# Shaping a minibinder against a Salvia reductase-like protein

A tryptophan on one of the target's strands offers a binder both a broad aromatic ring and a backbone to pair with. The target is a (+)-pulegone reductase-like protein from Salvia splendens, possibly a single domain of it, and the minibinder has 76 residues. Every structure and binding verdict here is computed, and none is measured.

Target sequence: MGEEISNMQVILSNYVKTSVKESDMSLRTSKIQLKIPSGCDGAVLVKNLYLSIDPFILALMKNQELDLPSFMLDSPIYGFGVSKVLDSSHPNFKTGELVWGFTGWEEYSFIKDPD

Starting binder: MIKLTPENLSKSFSSSFWAEVFDEVKDVLSSEDLDDYVKLIYYNGGKVYKVEFDEAVSEEARRKILRFIVDALNSF

Computed backbone of the complex, before any changes:
């Protein structure tokens, strides 16, 4: 039985025009289970320890026509970071390991395809 | 996603670019959990920050977190 716990997330509330304003983002408390659901193979659940704030993130906050889709409003921002594996159904990742990868700007991330 | 192990770090960071990125973020990531494993990739000129979303975040603490993020994003 997985515990349900609070999960703080950084949410994009408005697209950026020239410079970022505080009103462009908000902090949202959601819920998450710290256990991968049965039957969900190849996934990892991580606790995010460090976030990388990169220039490409600002580009994705501006809703411009780029090769990559911009972030969605009212959804978490995401990028690269350092995280610790809390649960895994993926053969290459085990509980307790530190990883570098693409995760949400949130306390915990459930990653269905870490490869 | 890459496991942060000494083997992976030595294999993944043979280029001078990665060595330079690691030097820039070394002090940020020098916690005991990361001292021997994280030769952190400072990717595309980004800045790496420790994340502390406290469970009892007040409205003032939330505004401080957002202001910090705003300042980092506007520093490019």
């Amino acid at each position: 039985m997985g515990e349900e716990i609070s999960n703080m997330q950084v949410i994009l509330s408005n697209y950026v025009k020239t410079s970022v304003k505080e009103s462009d983002m908000s902090l949202r408390t959601s819920k998450i289970q710290l256990k991968i659901p049965s039957g969900c193979d190849g996934a990892v659940l991580v606790k995010n320890l460090y976030l990388s704030i990169d220039p490409f993130i600002l580009a994705l906050m501006k809703n411009q026509e780029l090769d990559l889709p911009s972030f969605m409003l009212d959804s978490p921002i995401y990028g690269f970071g350092v995280s610790k594996v809390l649960d895994s159904s993926h053969p290459n990742f085990k509980t307790g390991e530190l990883v570098w990868g693409f995760t949400g700007w949130e306390e915990y991330s459930f990653i269905k395809d870490p490869d | 996603m890459i496991k942060l192990t000494p083997e992976n770090l030595s294999k993944s960071f043979s280029s001078s670019f990665w060595a330079e990125v690691f030097d820039e973020v070394k002090d940020v990531l020098s916690s005991e959990d990361l001292d021997d494993y994280v030769k952190l990739i400072y990717y595309n000129g980004g800045k790496v920050y420790k994340v502390e979303f406290d469970e009892a975040v007040s409205e003032e603490a939330r505004r401080k977190i957002l202001r910090f993020i705003v300042d980092a994003l506007n520093s490019f």

Each mutant is built from, and compared with, the best design so far, called the reference. Replacements are always in the binder.

## The N-terminus and the C-terminal helix

Methionine in place of Ile2, glutamate in place of Lys3 and histidine in place of Leu73 together score far below the reference, with no reliable binding pose. Lys3 forms a salt bridge with target Glu97, which glutamate would repel. Leu73, in the C-terminal helix, sits among target Val20, Met25, Ile53 and Met61, nonpolar company for histidine. Either change could be responsible.

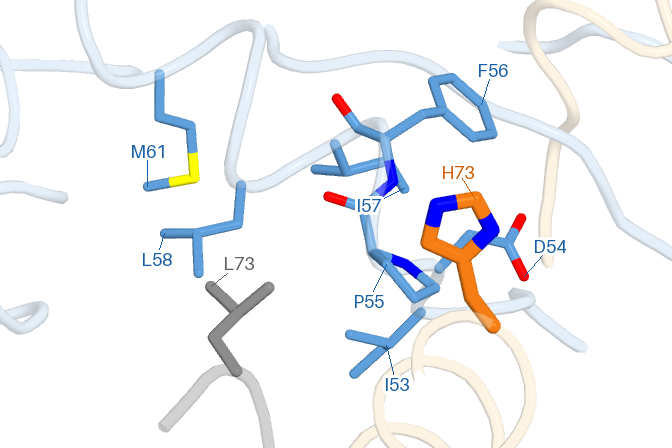
Histidine (orange) in place of Leu73 (gray), overlaid on the reference pose, with target residues including Ile53 and Met61 in blue. In every panel, a dashed line is a polar contact in that particular model; a bond that most other predictions lack is treated as absent in the text.

Next come methionine in place of Ile41, tyrosine in place of Arg62 and tryptophan in place of Leu73. The predicted effect is strongly negative, and docking becomes uncertain. Ile41 normally touches target Trp100, and Arg62 hydrogen-bonds to the backbone of target Leu27. Tryptophan is hydrophobic but may be too bulky for position 73.

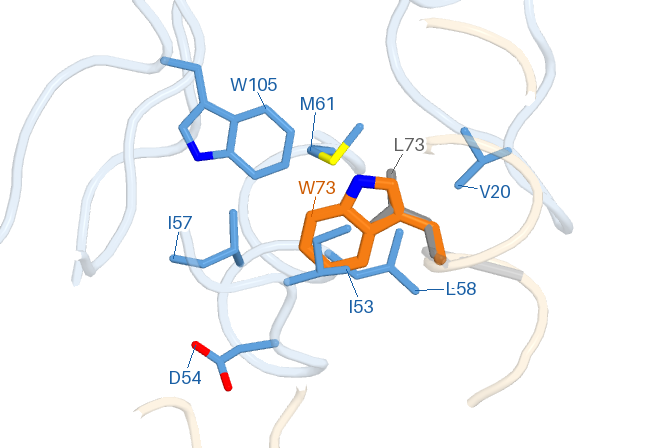
Tryptophan in place of Leu73, with target Val20, Ile53 and Met61.

With only leucine in place of Asn74, the mutant is expected to be a much weaker binder, and no dependable pose emerges. Asparagine hydrogen-bonds to the backbone of target Val20. Leucine is similar in size but cannot make that bond, which probably explains the loss.

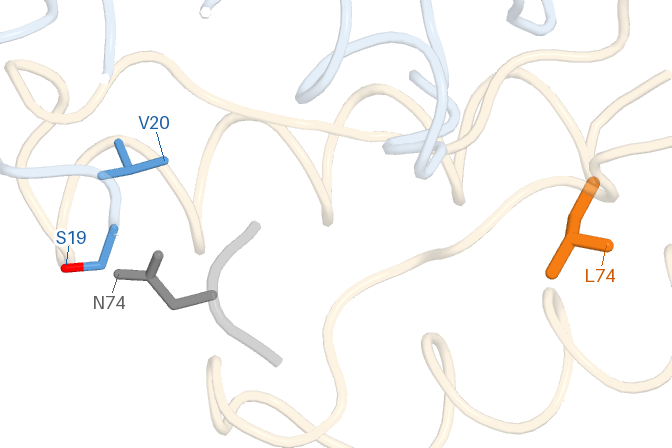
Leucine in place of Asn74, overlaid on the reference pose beside target Ser19 and Val20.

Lysine in place of Gly46, arginine in place of Ile69 and proline in place of Ala72 score far lower, leaving the binder's placement unresolved. Gly46 only grazes the target. Arginine would bring charge to Ile69's seat against target Val10, Met25 and Trp105, while proline could bend the helix over target Ile53.

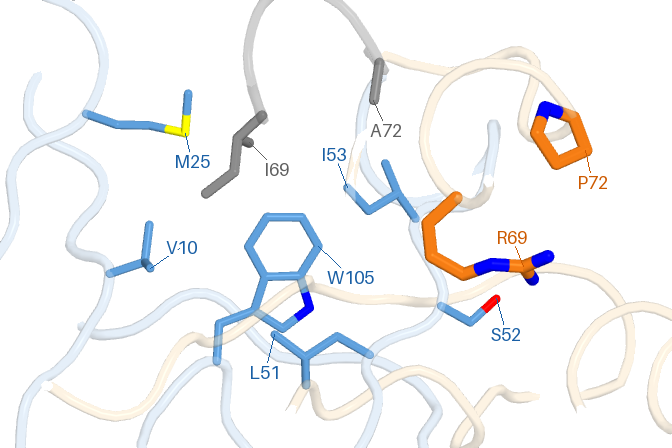
Arginine in place of Ile69 and proline in place of Ala72, overlaid on the reference pose near target Met25, Ile53 and Trp105.

For methionine in place of Ile2, asparagine in place of Arg67 and histidine in place of Val70, the predicted effect is sharply negative, again without a trustworthy pose. Asparagine cannot keep Arg67's salt bridge to target Glu22, and histidine may fit poorly where Val70 meets target Val20.

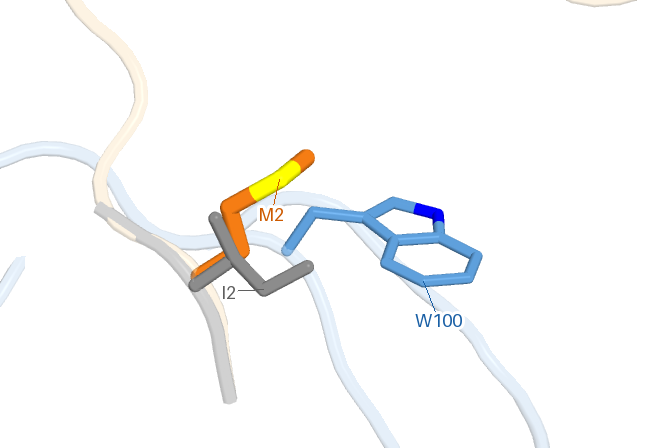
Methionine in place of Ile2, beside target Trp100.

Leucine in place of Val48, threonine in place of Asp54 and asparagine in place of Leu73 give a mutant expected to bind far more weakly, with no settled pose. Val48 rests on target Tyr50 and Ser52, while the binder's Asp54 has no lasting contact. A polar amide in Leu73's hydrophobic seat is a plausible cause.

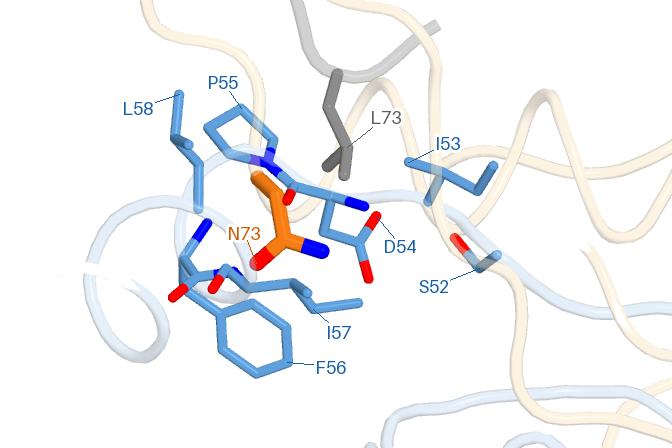
Asparagine in place of Leu73, overlaid on the reference pose near target Ile53 and Leu58.

Phenylalanine in place of Ile2 scores level with the reference, which stays. Both residues hydrogen-bond to target Trp100 backbone to backbone, so the side chain seems to matter little.

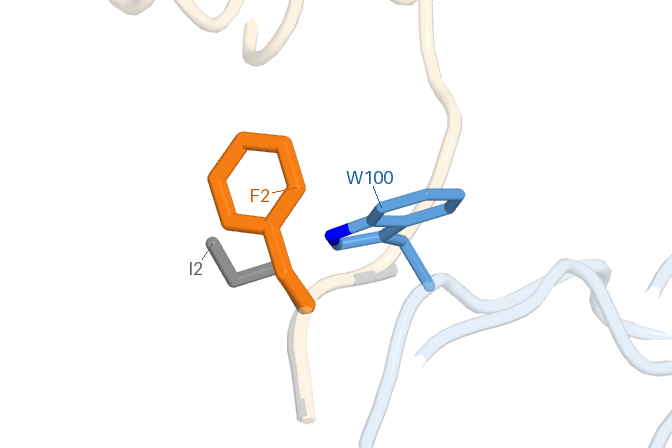
Phenylalanine in place of Ile2, beside target Trp100.

## The strands and their neighbours

A mutant with phenylalanine in place of Tyr43, methionine in place of Phe53 and alanine in place of Leu66 scores below the reference. Phe43 reaches target Trp100, but Met53 keeps only target Val10, giving up Met8, Glu106 and Glu107. Alanine appears too short for Leu66's patch on target Met25, Ser26 and Leu27. The binder's Val51 also loses its backbone pairing with target Leu49.

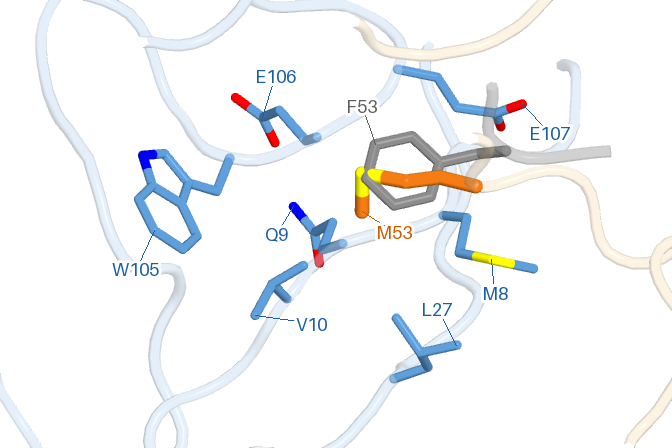
Methionine in place of Phe53, with target Met8, Val10, Glu106 and Glu107.

Histidine in place of Tyr43, aspartate in place of Asn74 and tyrosine in place of Phe76 have a negative predicted effect. His43 touches target Trp100, and Tyr76 trades packing on target Ile53 for a hydrogen bond to its backbone. Asp74 loses the bond to target Val20. Like leucine, aspartate lacks asparagine's hydrogen-bond donor, which may be what this position needs.

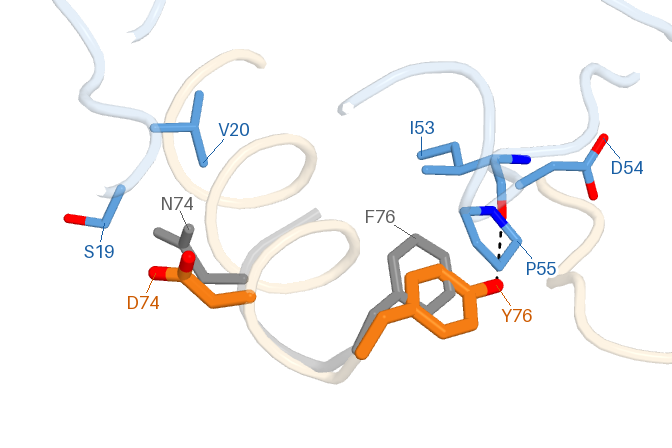
Tyrosine in place of Phe76 and aspartate in place of Asn74, with target Val20, Ile53 and Pro55.

Arginine in place of Lys39, leucine in place of Phe53 and serine in place of Glu55 yield a mutant expected to be a stronger binder. It becomes the reference. Position 39, on the first strand and previously unengaged, now pairs its backbone with target Leu49 and Leu51 and lies against Tyr50. The second strand loses backbone bonds to target Leu51 and Ile53, suggesting that the first takes over.

The binder's Phe13 also reaches target Trp100, and its Trp18 meets target Ser52 and Gly81. Leu53 retains target Met8 and Glu106, while Ser55 makes no steady contact. No single replacement can be credited with the rearrangement.

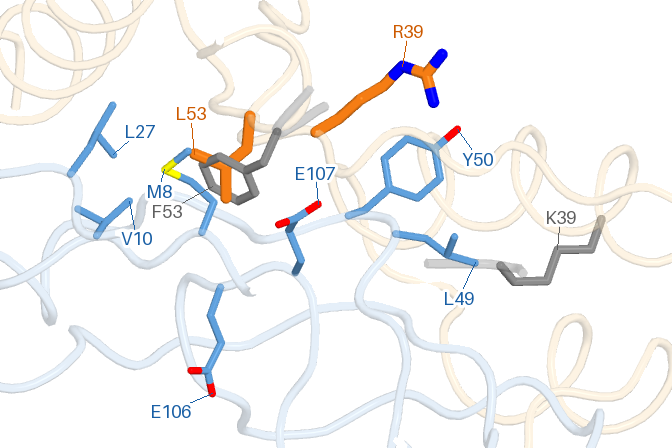
Leucine in place of Phe53 and arginine in place of Lys39, with target Met8, Leu49, Tyr50 and Glu106.

Tryptophan in place of Asp35 scores far below this reference. The ring gives an unengaged loop position a contact with target Leu49. However, the binder's Trp18 leaves target Ser52 and Gly81, and its Val25 leaves target Tyr50. The added bulk may unseat the helix that carries both.

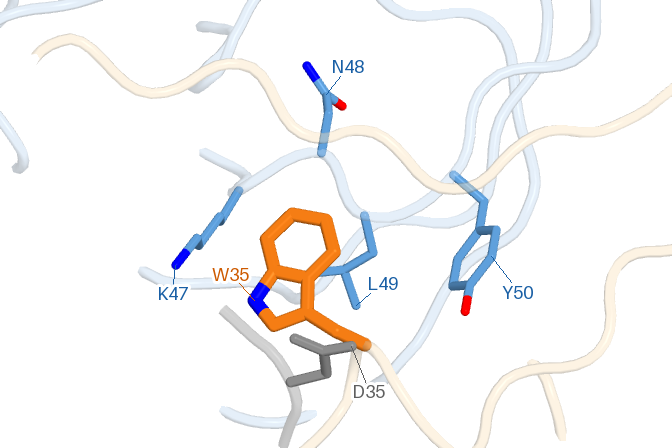
Tryptophan in place of Asp35, near target Leu49 and Tyr50.

With phenylalanine in place of Tyr42, serine in place of Ala56 and methionine in place of Leu66, a weaker binder is expected. Position 42 stays on target Ile53, position 56 loses a faint touch on target Met8, and Met66 adds target Glu22 to leucine's contacts. The cost may lie elsewhere: the binder's Trp18 slips off target Ser52 and Gly81, and its Leu40 off target Trp105.

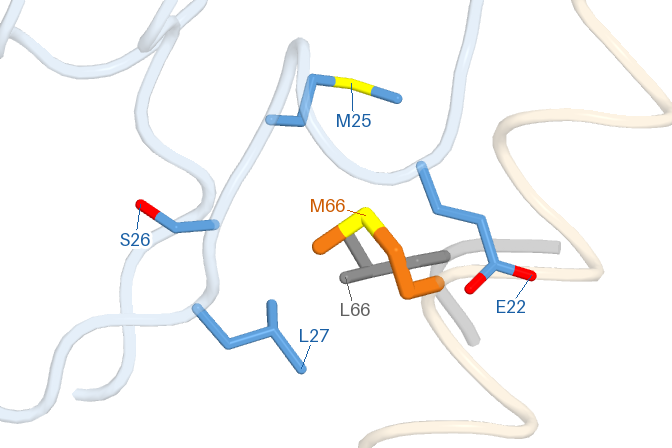
Methionine in place of Leu66, with target Glu22, Met25, Ser26 and Leu27.

## The helices and connecting loops

The predicted effect of proline in place of Leu73 is strongly negative, with no credible pose. Leucine here nestles against target Val20, Ile53, Leu58 and Met61. Proline would shorten that reach and strain the helix. Taken with the earlier mutants, this suggests the site needs leucine's shape as well as its hydrophobicity.

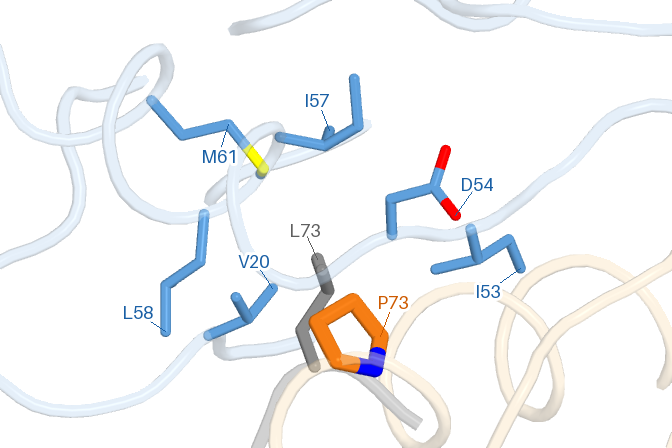
Proline in place of Leu73, with target Val20, Ile53, Leu58 and Met61.

Proline in place of Phe17, threonine in place of Leu34 and alanine in place of Val38 score above the reference, and all are carried forward. Pro17 gives up only a glancing contact with target Ser52. Thr34 settles against target Lys84 and bonds through its backbone to target Lys47. Ala38 keeps target Asn48 but releases Leu51 and Glu107. Smaller side chains may let this loop sit closer, though their contributions are not separated.

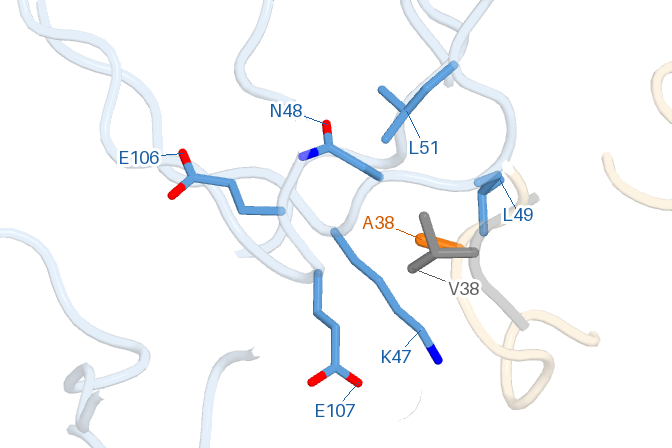
Alanine in place of Val38, with target Asn48, Leu51 and Glu107.

Serine in place of Ala38 has essentially no predicted effect, so alanine stays. The hydroxyl bonds to the backbones of target Asn48 and Glu107, but Thr34's bond to target Lys47 disappears. The gains and losses may cancel.

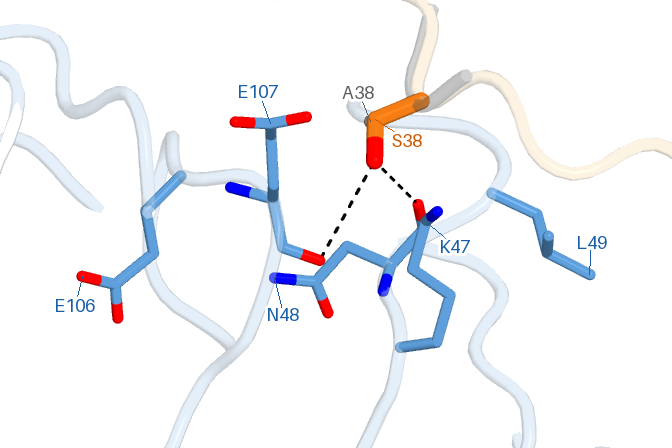
Serine in place of Ala38, with target Lys47, Asn48 and Glu107.

Tyrosine in place of Pro17, phenylalanine in place of Leu53 and tyrosine in place of Phe76 are expected to make a much weaker binder. Tyr17 finds no partner, Phe53 regains target Val10 and Glu107, and Tyr76 bonds to the backbone of target Ile53. Meanwhile the binder's Trp18, Val21 and Glu24 all lose target Tyr50, which may outweigh those additions.

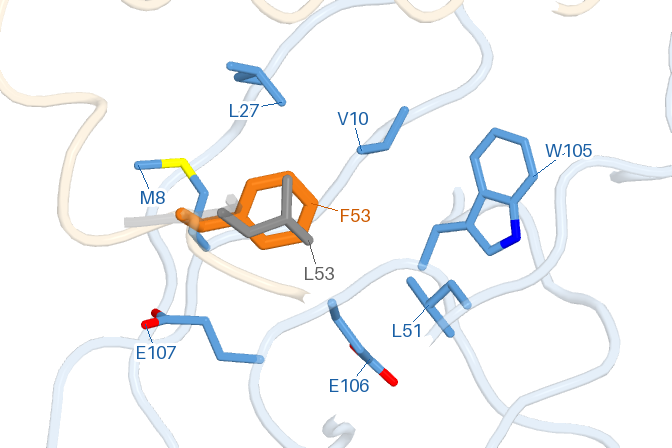
Phenylalanine in place of Leu53, with target Met8, Val10, Glu106 and Glu107.

A mutant carrying tryptophan in place of Lys3, valine in place of Ala38 and tyrosine in place of Phe68 scores far lower. Val38 recovers target Leu51 and Glu107, and position 68 remains on target Ile53. Trp3 abandons the salt bridge with target Glu97 to cover Phe93, Val99 and Pro114, which the binder's Met1 vacates. The ring seems to displace an existing anchor.

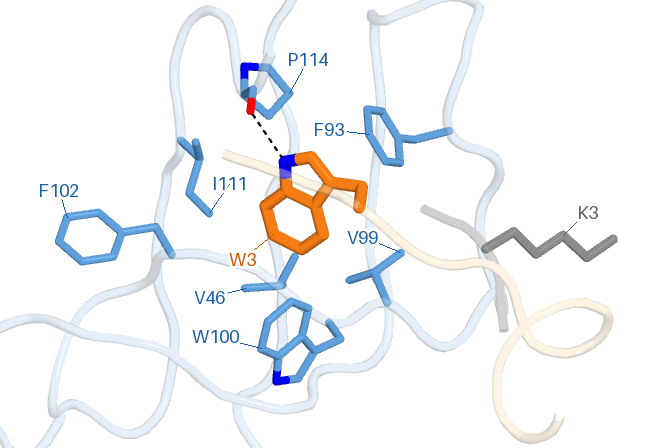
Tryptophan in place of Lys3, with the reference overlaid on the mutant's pose, near target Phe93, Val99 and Pro114.

For leucine in place of Phe13, the predicted effect is positive, and the mutant becomes the reference. This loop position loses its contact with target Trp100, and the binder's Ser55 leaves target Met8. The contacts offer no explanation for the gain.

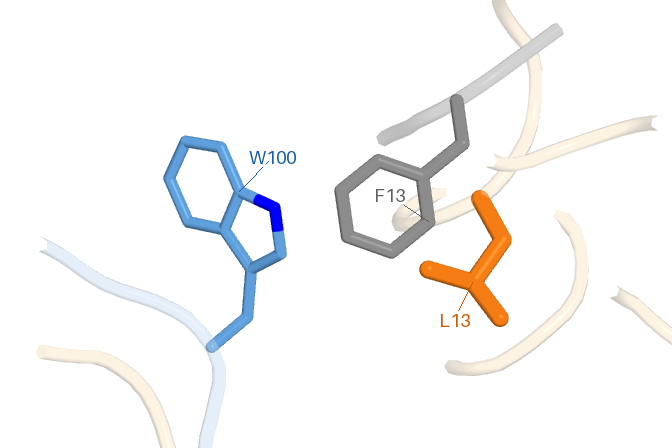
Leucine in place of Phe13, near target Trp100.

## The whole interface

The best design carries Leu13, Pro17, Thr34, Ala38, Arg39, Leu53 and Ser55. It has a confidently modelled interface and is expected to be a much stronger binder than the start.

Final binder: MIKLTPENLSKSLSSSPWAEVFDEVKDVLSSEDTDDYARLIYYNGGKVYKVELDSAVSEEARRKILRFIVDALNSF

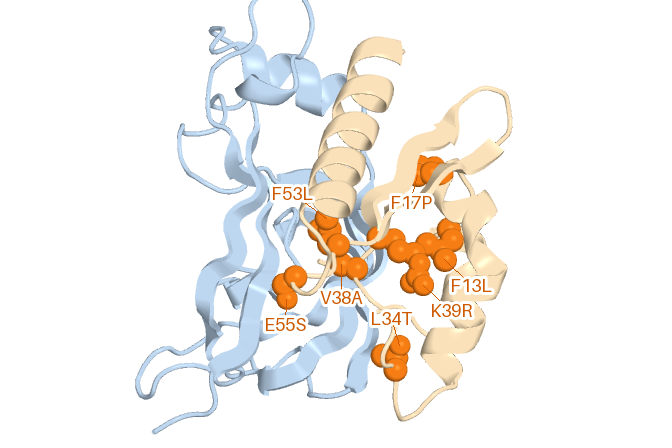
The final complex, with the target pale blue, the binder pale orange and the replaced side chains as orange spheres.

The predictions favor a binder that pairs backbones with target Leu49, Leu51 and Ile53, here through Arg39 and Ile41, and with target Leu98 and Trp100 through its N-terminus. Nearby, they favor the binder's Met1 on target Phe93 and Val99, a positive charge at position 3 facing target Glu97, and Trp18's broad ring against target Tyr50 and Trp100.

Along the C-terminal helix, the favored side chains are aliphatic at 66 and 69, leucine at 73 and asparagine at 74, which bonds to target Val20. Alanine or serine suits position 38, and position 2 accepts isoleucine or phenylalanine. The models argue against proline in this helix, polar groups on its hydrophobic face, and bulky loop residues that gain a local contact while other anchors come loose.